User: The target is an argininosuccinate lyase C-terminal domain-containing protein from Pentapetalae.

Target (residues unprefixed): MGDHNSSQASYIHLVHHLIEECIVLNMGKEECMDALFKHANIKPIITSTVWKELEKENKEFFEAYERRREEIATEKETARIIQDLLSRTTI

Starting antibody Fv (heavy chain H:, light chain L:, each numbered sequentially): VH: QVQLQQSGAELARPGASVKLSCKASGYTFTGGISQWLKQRPGQGLEWIGAIFTVFGTEKFTQKFKDKATLTADKSSTTAYMQLSSLASEDSAVYYCARWEILPDNFLYWGQGTTLTVSS VL: QAVVTQESALTTSPGETVTLTCRSSTGAVTIGYRVNWVQEKPDHLFTGLIGGTSNRSPGVPARFSGSLIGDKAALIITGAQTEDEAIYFCALSPSRLWVFGGGTKLTVL

A model of the two together, with the target as the first chain:
């Protein structure tokens, strides 16, 4: 009765905190689903559901987070292009 | 509601190692990120690093990569920091902290552990 | 790596509004940064004041507020009180690691 609901709330809190670990590691939703399945045996649908709820409740944070992730990806691609050009120049 | 209890003061000799502990109480400690900071007298806070308790991944400020090792015991809700090759500059107060990002992005702090390294 | 810069010291008087700032060497502090403000009182008493740039921690007086001003994060104390004399640290997390500033010593005379 109350114990079952407490267990579900505990599990959701756990998944929430695990998603926060993924966020600090700069993972997107799909990366997070894969990582939590591999490392914590959490069904991807559960991760996806909790992620979507966090997005709804924290729209401004997630918009800024996704923008920052896009910026990092662009910086990495630019660095790769520059390193490739430098390698060809020195060889 | 998260409370962090750190281990007691430590006195060590140069060259030794010490292992500091940080035990969380309260429902929300399972999973998440445990962080460690250093404060020398009259100085600001230095962020040492963090451990991601489920992944076991450690992240460090470069200065501390070869000084500190972080571990966590998820079943006991305790995080550990081992400091090696102690020197006088390692004398400081060391804090553990828990970061809960959403919704409010709060840091929860331990009370600190004083480490004294005397020759 | 990022360097977080704060004023080393500020002086104010009771009842005045004072603004502490927090700047990142990597660029403007935007909403995507997770900005925390922490108060240190004597004997290493640390209290979290602000999380998420503007969210007051429970029990923190309403005179404390956080915001972004121009390219910096700011802690604003509206109507400073003598007990607000303390050291204030900001912490920025522009990617995945916290970087702390050197702290601002606030004196209230």
């Amino acid at each position: 009765m109350g114990d079952h609901n407490s267990s579900q709330a505990s599990y959701i809190h756990l998944v929430h905190h695990l998603i926060e670990e993924c966020i600090v590691l700069n993972m997107g939703k799909e990366e997070c689903m894969d990582a939590l399945f591999k490392h914590a045996n959490i069904k991807p649908i559960i991760t996806s559901t909790v992620w979507k709820e966090l997005e709804k409740e924290n729209k401004e944070f997630f918009e800024a987070y996704e923008r920052r992730r896009e910026e990092i990806a662009t910086e990495k691609e630019t660095a790769r292009i520059i390193q490739d050009l430098l390698s060809r120049t020195t060889i | 509601q998260v409370q962090l209890q750190q281990s007691g003061a430590e006195l060590a000799r140069p060259g030794a190692s010490v292992k500091l502990s940080c035990k969380a109480s309260g429902y929300t400690f399972t999973g998440g990120i445990s962080q460690w900071l250093k404060q020398r007298p009259g100085q600001g806070l230095e962020w040492i690093g963090a451990i991601f308790t489920v992944f076991g991944t450690e992240k460090f400020t470069q200065k501390f990569k070869d000084k500190a090792t972080l571990t966590a015991d998820k079943s006991s809700t305790t995080a550990y920091m081992q400091l090696s090759s102690l020197a006088s500059e390692d004398s400081a107060v060391y804090y553990c902290a828990r970061w809960e990002i959403l919704p409010d992005n709060f840091l929860y702090w331990g009370q600190g552990t004083t480490l004294t390294v005397s020759s | 790596q990022a360097v977080v810069t704060q004023e080393s010291a500020l002086t104010t008087s009771p009842g005045e509004t004072v603004t502490l700032t927090c700047r990142s060497s990597t660029g403007a502090v935007t909403i995507g940064y997770r900005v925390n403000w922490v108060q240190e009182k004597p004997d290493h008493l640390f209290t979290g004041l602000i999380g998420g740039t503007s969210n007051r921690s429970p029990g923190v007086p309403a005179r404390f507020s956080g915001s972004l001003i121009g390219d910096k994060a700011a802690l604003i104390i509206t109507g400073a009180q003598t007990e607000d004399e303390a050291i204030y640290f900001c912490a920025l997390s522009p990617s995945r690691l916290w970087v702390f500033g050197g702290g601002t010593k606030l004196t209230v005379l």

Expert: All structures and binding outcomes here are computational predictions, not assay results.

User: Round 1 makes H:I33→A and L:G32→E. H:I33 packs against E21 and V24, while L:G32 grazes A64. Is predicted binding diminished?

Expert: Yes, diminished, and no reliable pose emerges. Alanine may be too small to cover V24, though the new glutamate could also contribute.

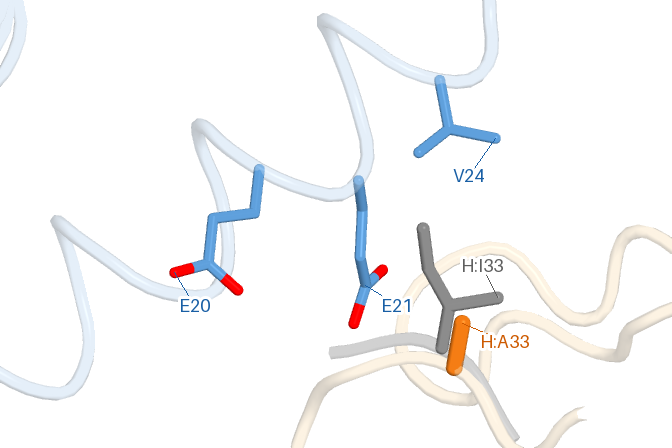
H:I33→A near E20, E21 and V24, with old side chains gray, new ones orange and target residues blue. Only one of the repeated predictions is pictured each time, with dashes for its possible hydrogen bonds; only those that persist from model to model count as bonds in the text.

User: Round 2 tries H:F55→I and H:P103→G. H:F55 contacts E21, C22, L25, A35, L36 and H39; H:P103 brushes N58. Does the variant lose predicted affinity?

Expert: Yes, affinity is lost in the prediction, and the pose is uncertain. Isoleucine probably cannot span that largely nonpolar patch, and glycine may loosen CDR-H3.

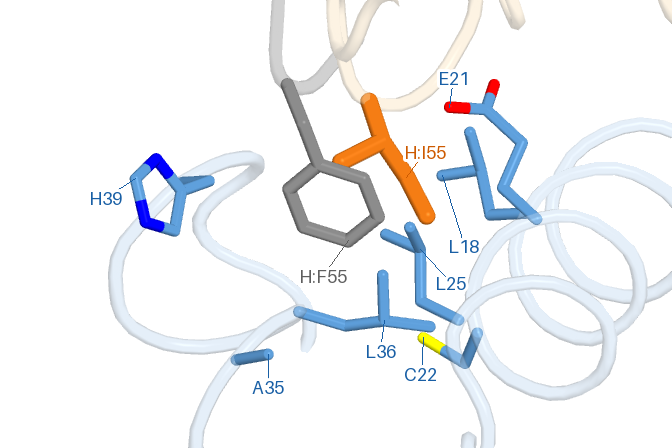
H:F55→I on the earlier pose, near C22, L25, A35 and H39.

User: Round 3 pairs H:F52→I with H:I101→P. H:F52 lies against E21, V24 and L25. H:I101 touches F61 and E20, bonding to the latter through its backbone. Is modelled binding impaired?

Expert: Yes, it is impaired, with no dependable pose. Proline lacks a backbone NH to offer E20, and isoleucine covers less than a ring; either might matter.

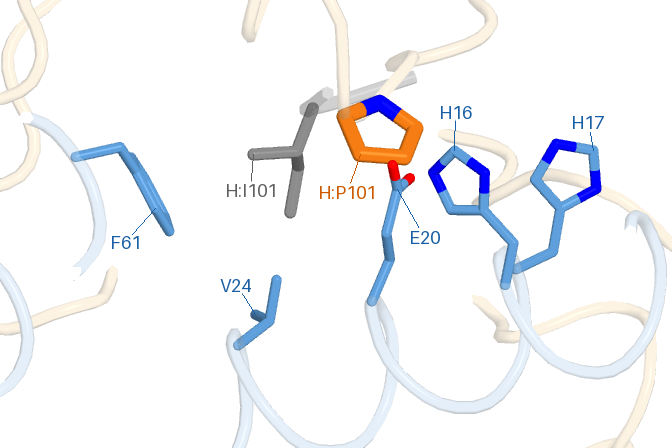
H:I101→P on the earlier pose, near E20, V24 and F61.

User: Round 4 tries H:I101→V at that same E20 and F61 contact, plus L:P94→R, where proline skims R68. Which way does predicted binding move?

Expert: There is no clear change, so the starting design remains the baseline. The antibody sits differently, with H:V101 against R68 and L:R94 making no stable contact, so this says little about the original site.

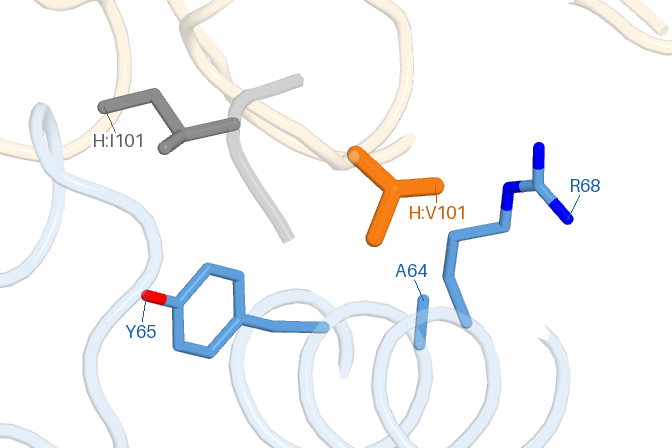
H:I101→V near A64, Y65 and R68, with the old binder laid onto the new pose.

User: Round 5 makes H:T28→S and H:T53→Y. H:T28 rests on H17, and H:T53 hydrogen-bonds to E21 through backbone and side chain. Where does it stand against the baseline?

Expert: About level in predicted binding, and it is not kept. The pose differs and neither new residue holds a contact, which leaves the tie unexplained.

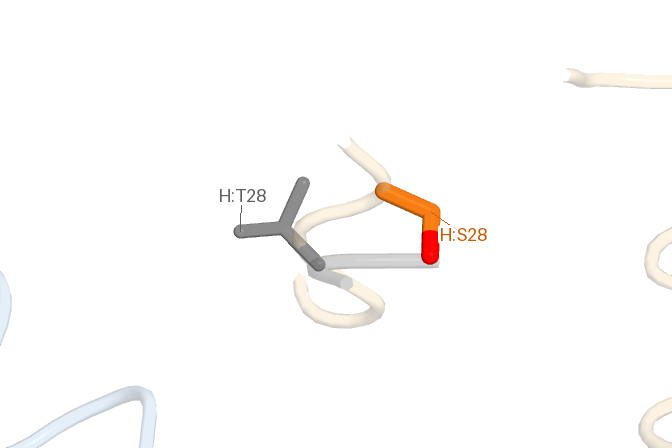
H:T28→S with the old binder laid onto the new pose, and no target residue close enough to draw.

User: Round 6 brings H:V54→L and H:P103→K. H:V54 touches L18 and bonds its backbone to E21; H:P103 brushes N58. Is predicted binding diminished?

Expert: No, it is enhanced, and this becomes the baseline. H:L54 keeps both contacts and reaches L36 and H39, while H:K103 has no lasting partner. CDR-H3 gains packing on I23 and E20, although H:T53 loses its side-chain bond. Leucine's longer reach plausibly helps, but the substitutions are not separated.

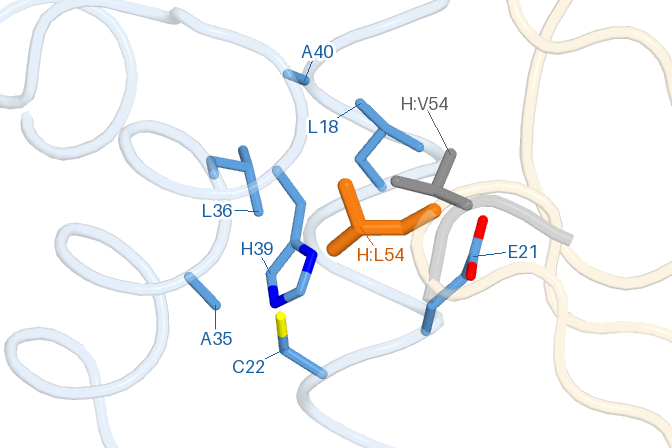
H:V54→L near L18, E21, L36 and H39.

User: Round 7 combines H:Y27→F, H:I33→R, H:I101→L and H:L102→R. H:Y27 grazes S6, S10 and H13, and H:I33 covers E21 and V24. H:I101 touches E20, I23, V24 and F61; H:L102 touches E20, L54, N58, F61 and F62. Is predicted affinity lost?

Expert: Yes, heavily, and no convincing pose forms. Forcing two arginines against partly hydrophobic surfaces is a likely cost.

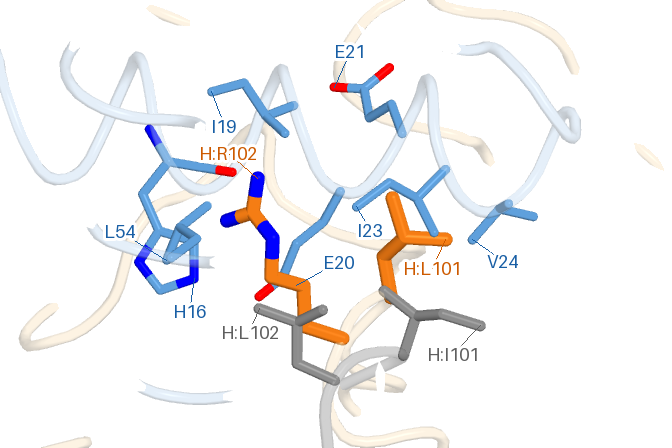
H:L102→R and H:I101→L on the earlier pose, near E20, I23, V24 and L54.

User: Round 8 makes H:Y27→N, H:G31→T, H:G32→H and H:F55→L. H:Y27 is peripheral, H:G31 skims L14, H17, L18 and E21, and H:G32 bonds its backbone to E21. H:F55 now contacts L25, A35 and H39. Is modelled binding impaired?

Expert: Yes, severely, leaving the pose unresolved. Side chains replacing the glycines may crowd the target helix, and the ring at H:55 is gone too.

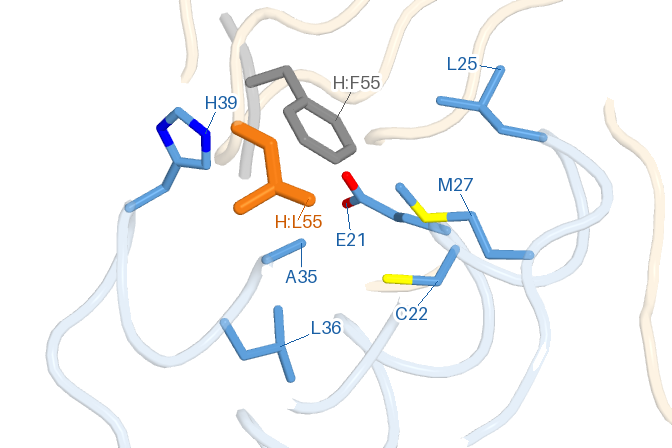
H:F55→L near L25, M27, A35 and H39.

User: Round 9 tries H:T28→S, H:T53→F, H:F55→I and L:R34→K. The old residues respectively brush H17, bond to E21 by the backbone, cover L25, A35 and H39, and sit near like-charged R68. Which direction does predicted binding take?

Expert: Sharply downward, with no trustworthy pose. Round 5 tolerates similar changes at H:28 and H:53, albeit in another pose, so losing the H:55 ring is the likelier cause.

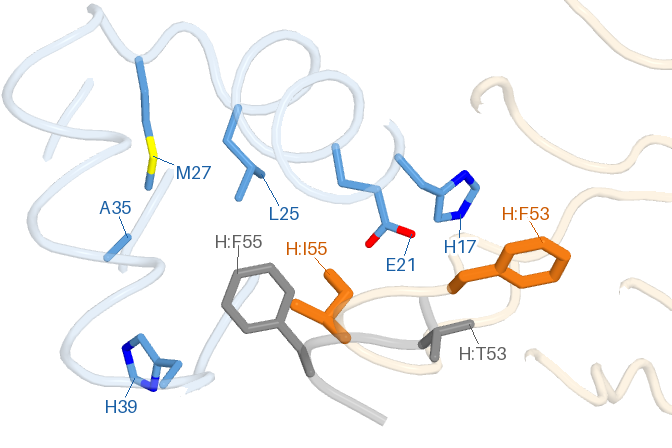
H:F55→I and H:T53→F near E21, L25, A35 and H39.

User: Round 10 pairs H:T28→I, at the light H17 contact, with H:F55→Y, facing L25, A35 and H39. Where does it stand?

Expert: Far behind the baseline in predicted binding, without a settled pose. Tyrosine's hydroxyl may suit the nonpolar patch poorly, though H:I28 could share the blame.

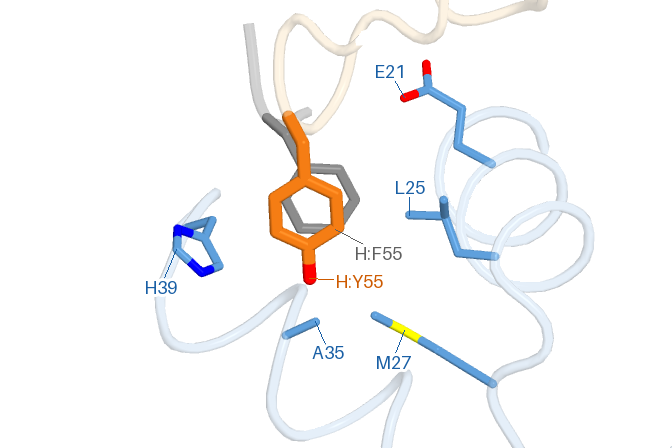
H:F55→Y near L25, M27, A35 and H39.

User: Round 11 makes H:G32→F, H:F52→R, H:E100→P and L:R34→G. H:G32 bonds to E21, H:F52 covers E21, V24 and L25, and H:E100 and L:R34 lie near the like charges of E20 and R68, respectively. Is predicted binding diminished?

Expert: Yes, greatly, and no pose is reliable. Any relief from repulsion seems outweighed, perhaps by bulk at H:32, charge against V24 and L25, or a proline-distorted loop.

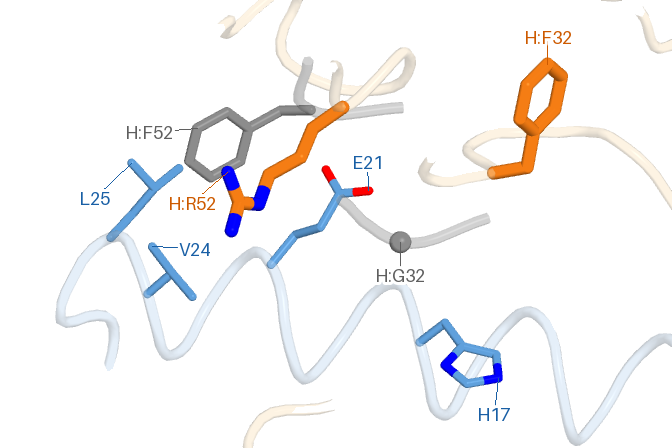
H:F52→R and H:G32→F near H17, E21, V24 and L25.

User: Round 12 tries H:F29→R and H:I101→V. H:F29 barely meets H17; H:I101 contacts E20, I23, V24 and F61. Does it lose predicted affinity?

Expert: No, it gains affinity in the model and becomes the baseline. H:R29 packs against L14, while H:V101 gives up I23 but bonds its backbone to E20. H:T53 regains its side-chain bond to E21, and H:E100 bonds to H17. Together the substitutions may seat the loops better for hydrogen bonding.

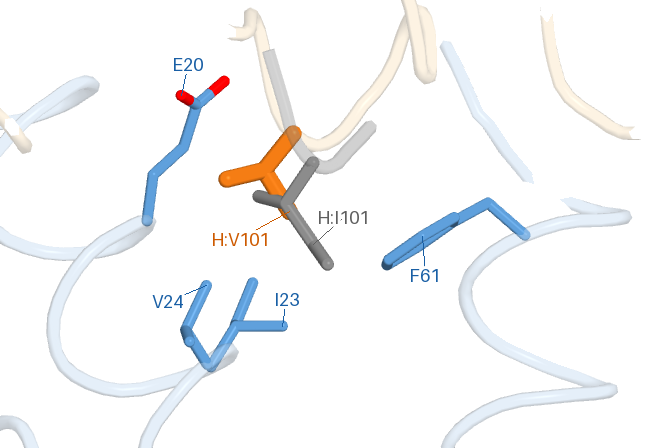
H:I101→V near E20, I23, V24 and F61.

User: Round 13 makes H:F55→W and L:L97→I. H:F55 now touches E21, C22, L25, M27, A35 and H39; L:L97 has no stable contact. Is modelled binding impaired?

Expert: Yes, it is impaired. H:W55 keeps C22, L25, M27 and H39, and L:I97 still lacks a partner. The pose shifts, H:R29 leaves L14, and the H:G32 bond moves from E21 to H17. The larger ring may displace CDR-H1 in this setting.

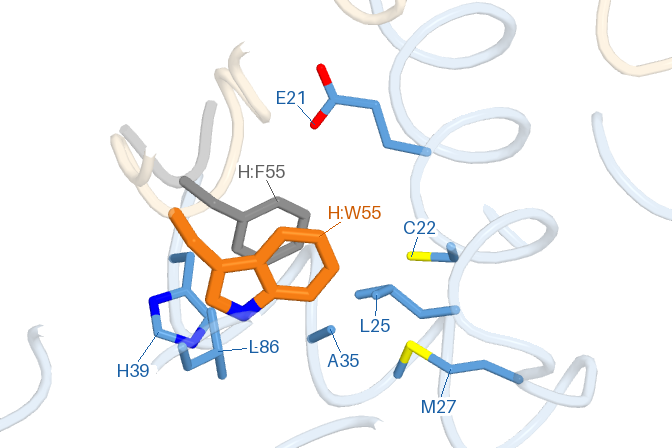
H:F55→W near C22, L25, M27 and H39.

User: Round 14 combines H:R29→F, H:I33→L, H:F55→K and H:E100→P. The old residues respectively touch L14, cover E21 and V24, fill the L25 patch, and bond to H17. Which way does predicted binding go?

Expert: Steeply downward, with no credible pose. Lysine in the nonpolar patch and proline in CDR-H3 are both plausible causes.

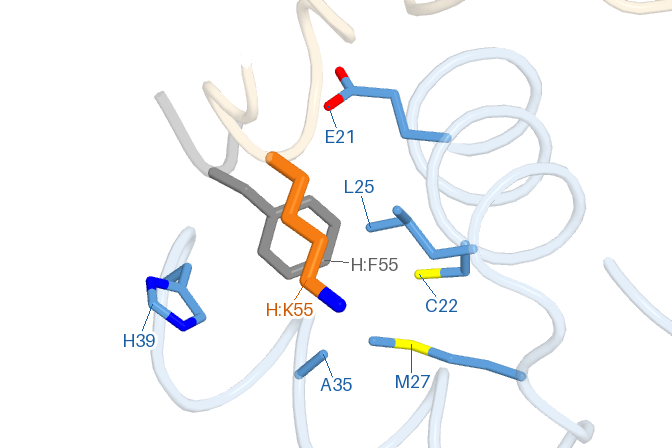
H:F55→K on the earlier pose, near C22, L25, M27 and H39.

User: Round 15 tries H:R29→V, H:F52→M, H:F55→Y and H:W99→M. H:R29 touches L14, H:F52 covers E21, V24 and L25, H:F55 fills the L25 patch, and H:W99 skims E20 and V24. Where does it stand?

Expert: Behind the baseline in predicted binding. In a shifted pose, H:M52 preserves its contacts, but H:Y55 retains only L25 and H39, and H:V29 and H:M99 hold none. Thinner packing probably contributes.

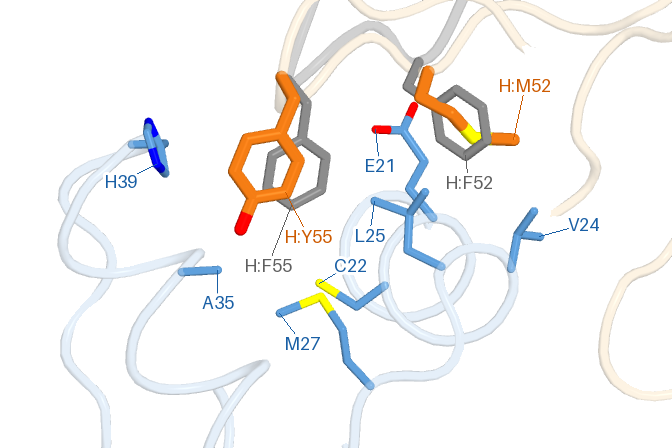
H:F55→Y and H:F52→M near E21, V24, L25 and H39.

User: Round 16 makes H:Y27→K, H:R29→H, H:G32→P and H:F55→I. H:Y27 rests on S10 and H13, H:R29 on L14 and H:F55 in the L25 patch, while H:G32 bonds to E21. Is predicted binding diminished?

Expert: Yes, drastically. The pose shifts, H:K27 and H:H29 find no partners, H:P32 touches E21 without bonding, and H:I55 only grazes E21 and L25. CDR-H3 also loses its bonds to H17 and E20, suggesting that all three heavy-chain loops loosen.

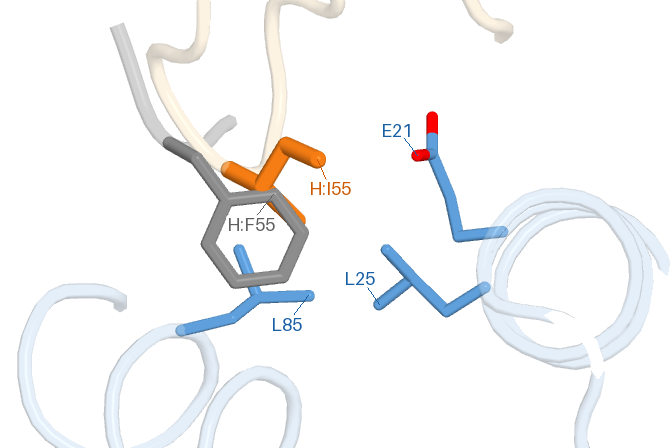
H:F55→I near E21, L25 and L85, with the old binder laid onto the new pose.

User: Round 17 brings H:T30→S, H:I33→L, H:F55→W and H:D104→E. H:T30 skims H13, L14 and H17, H:I33 covers E21 and V24, H:F55 fills the L25 patch, and H:D104 has no stable contact. Does it lose predicted affinity?

Expert: No, it gains affinity in the model and becomes the baseline. As the pose shifts, H:S30 and H:L33 engage H17, H:W55 keeps the patch apart from A35, and H:E104 reaches F61. H:R29 trades L14 for H16 and a salt bridge with E20, while H:Y27 lets go. Both H:W55 and H:L33 appear in earlier losing variants, so the benefit likely depends on the combination.

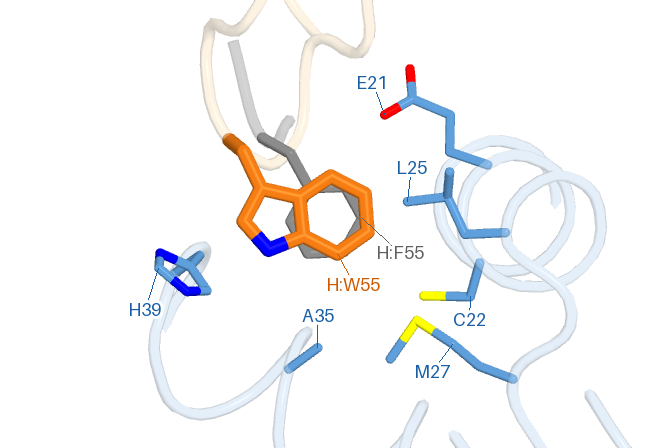
H:F55→W near E21, C22, L25, M27 and H39.

User: Round 18 tries L:I31→T and L:R96→T. L:I31 brushes R68, and L:R96 packs against L25. Is modelled binding impaired?

Expert: No, it is left about intact, and the baseline stays. L:T31 grazes E71, and L:T96 only skims V24 and L25, suggesting these positions contribute little.

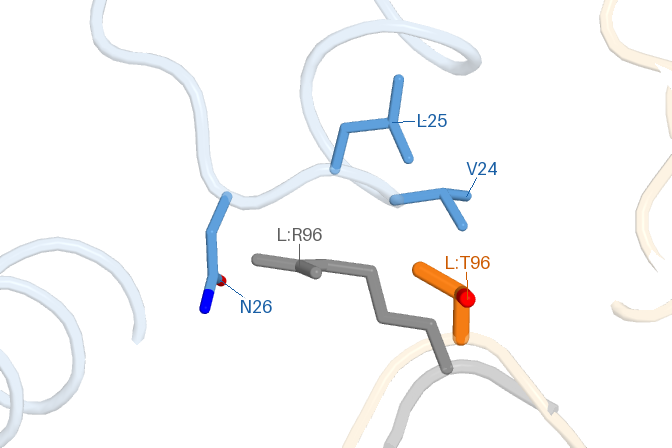
L:R96→T near V24, L25 and N26.

User: Which design is best overall?

Expert: The round 17 design, which carries the substitutions from rounds 6, 12 and 17. It is predicted to bind far better than the start, with moderate confidence in its interface.

Its sequence: VH: QVQLQQSGAELARPGASVKLSCKASGYTRSGGLSQWLKQRPGQGLEWIGAIFTLWGTEKFTQKFKDKATLTADKSSTTAYMQLSSLASEDSAVYYCARWEVLKENFLYWGQGTTLTVSS VL: QAVVTQESALTTSPGETVTLTCRSSTGAVTIGYRVNWVQEKPDHLFTGLIGGTSNRSPGVPARFSGSLIGDKAALIITGAQTEDEAIYFCALSPSRLWVFGGGTKLTVL

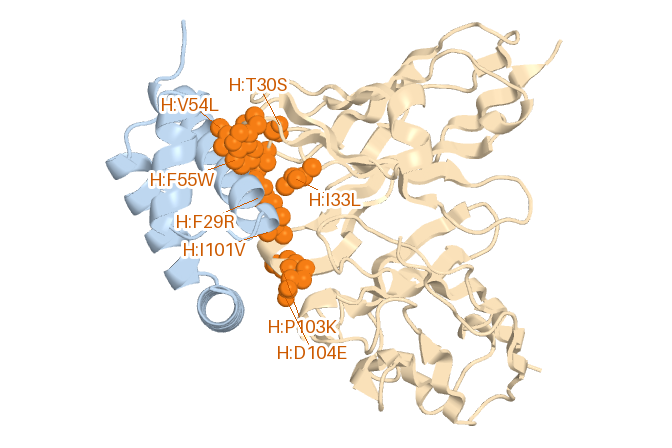
The whole final complex, with the target pale blue, the binder pale orange and side chains that differ from the start as orange spheres.

User: What does this target want from a binder?

Expert: The predictions favor heavy-chain loops gripping the helix from H13 to L25. E21 takes hydrogen bonds from the H:53 and H:54 backbones and the H:T53 hydroxyl, while E20 pairs with arginine at H:29.

Around these polar anchors, they favor hydrophobic side chains: leucine at H:54 for L18, A35, L36 and H39, phenylalanine or context-dependent tryptophan at H:55 for C22, L25 and M27, and phenylalanine at H:52 for V24 and L25. Aliphatic residues at H:33 and H:101 cover V24, and leucine at H:102 meets F61 and F62.

They disfavor charges at those packing positions, aliphatic residues or tyrosine at H:55, replacing the glycine at H:32, and proline at H:100 or H:101. Since every round changes several residues, these preferences remain inferences.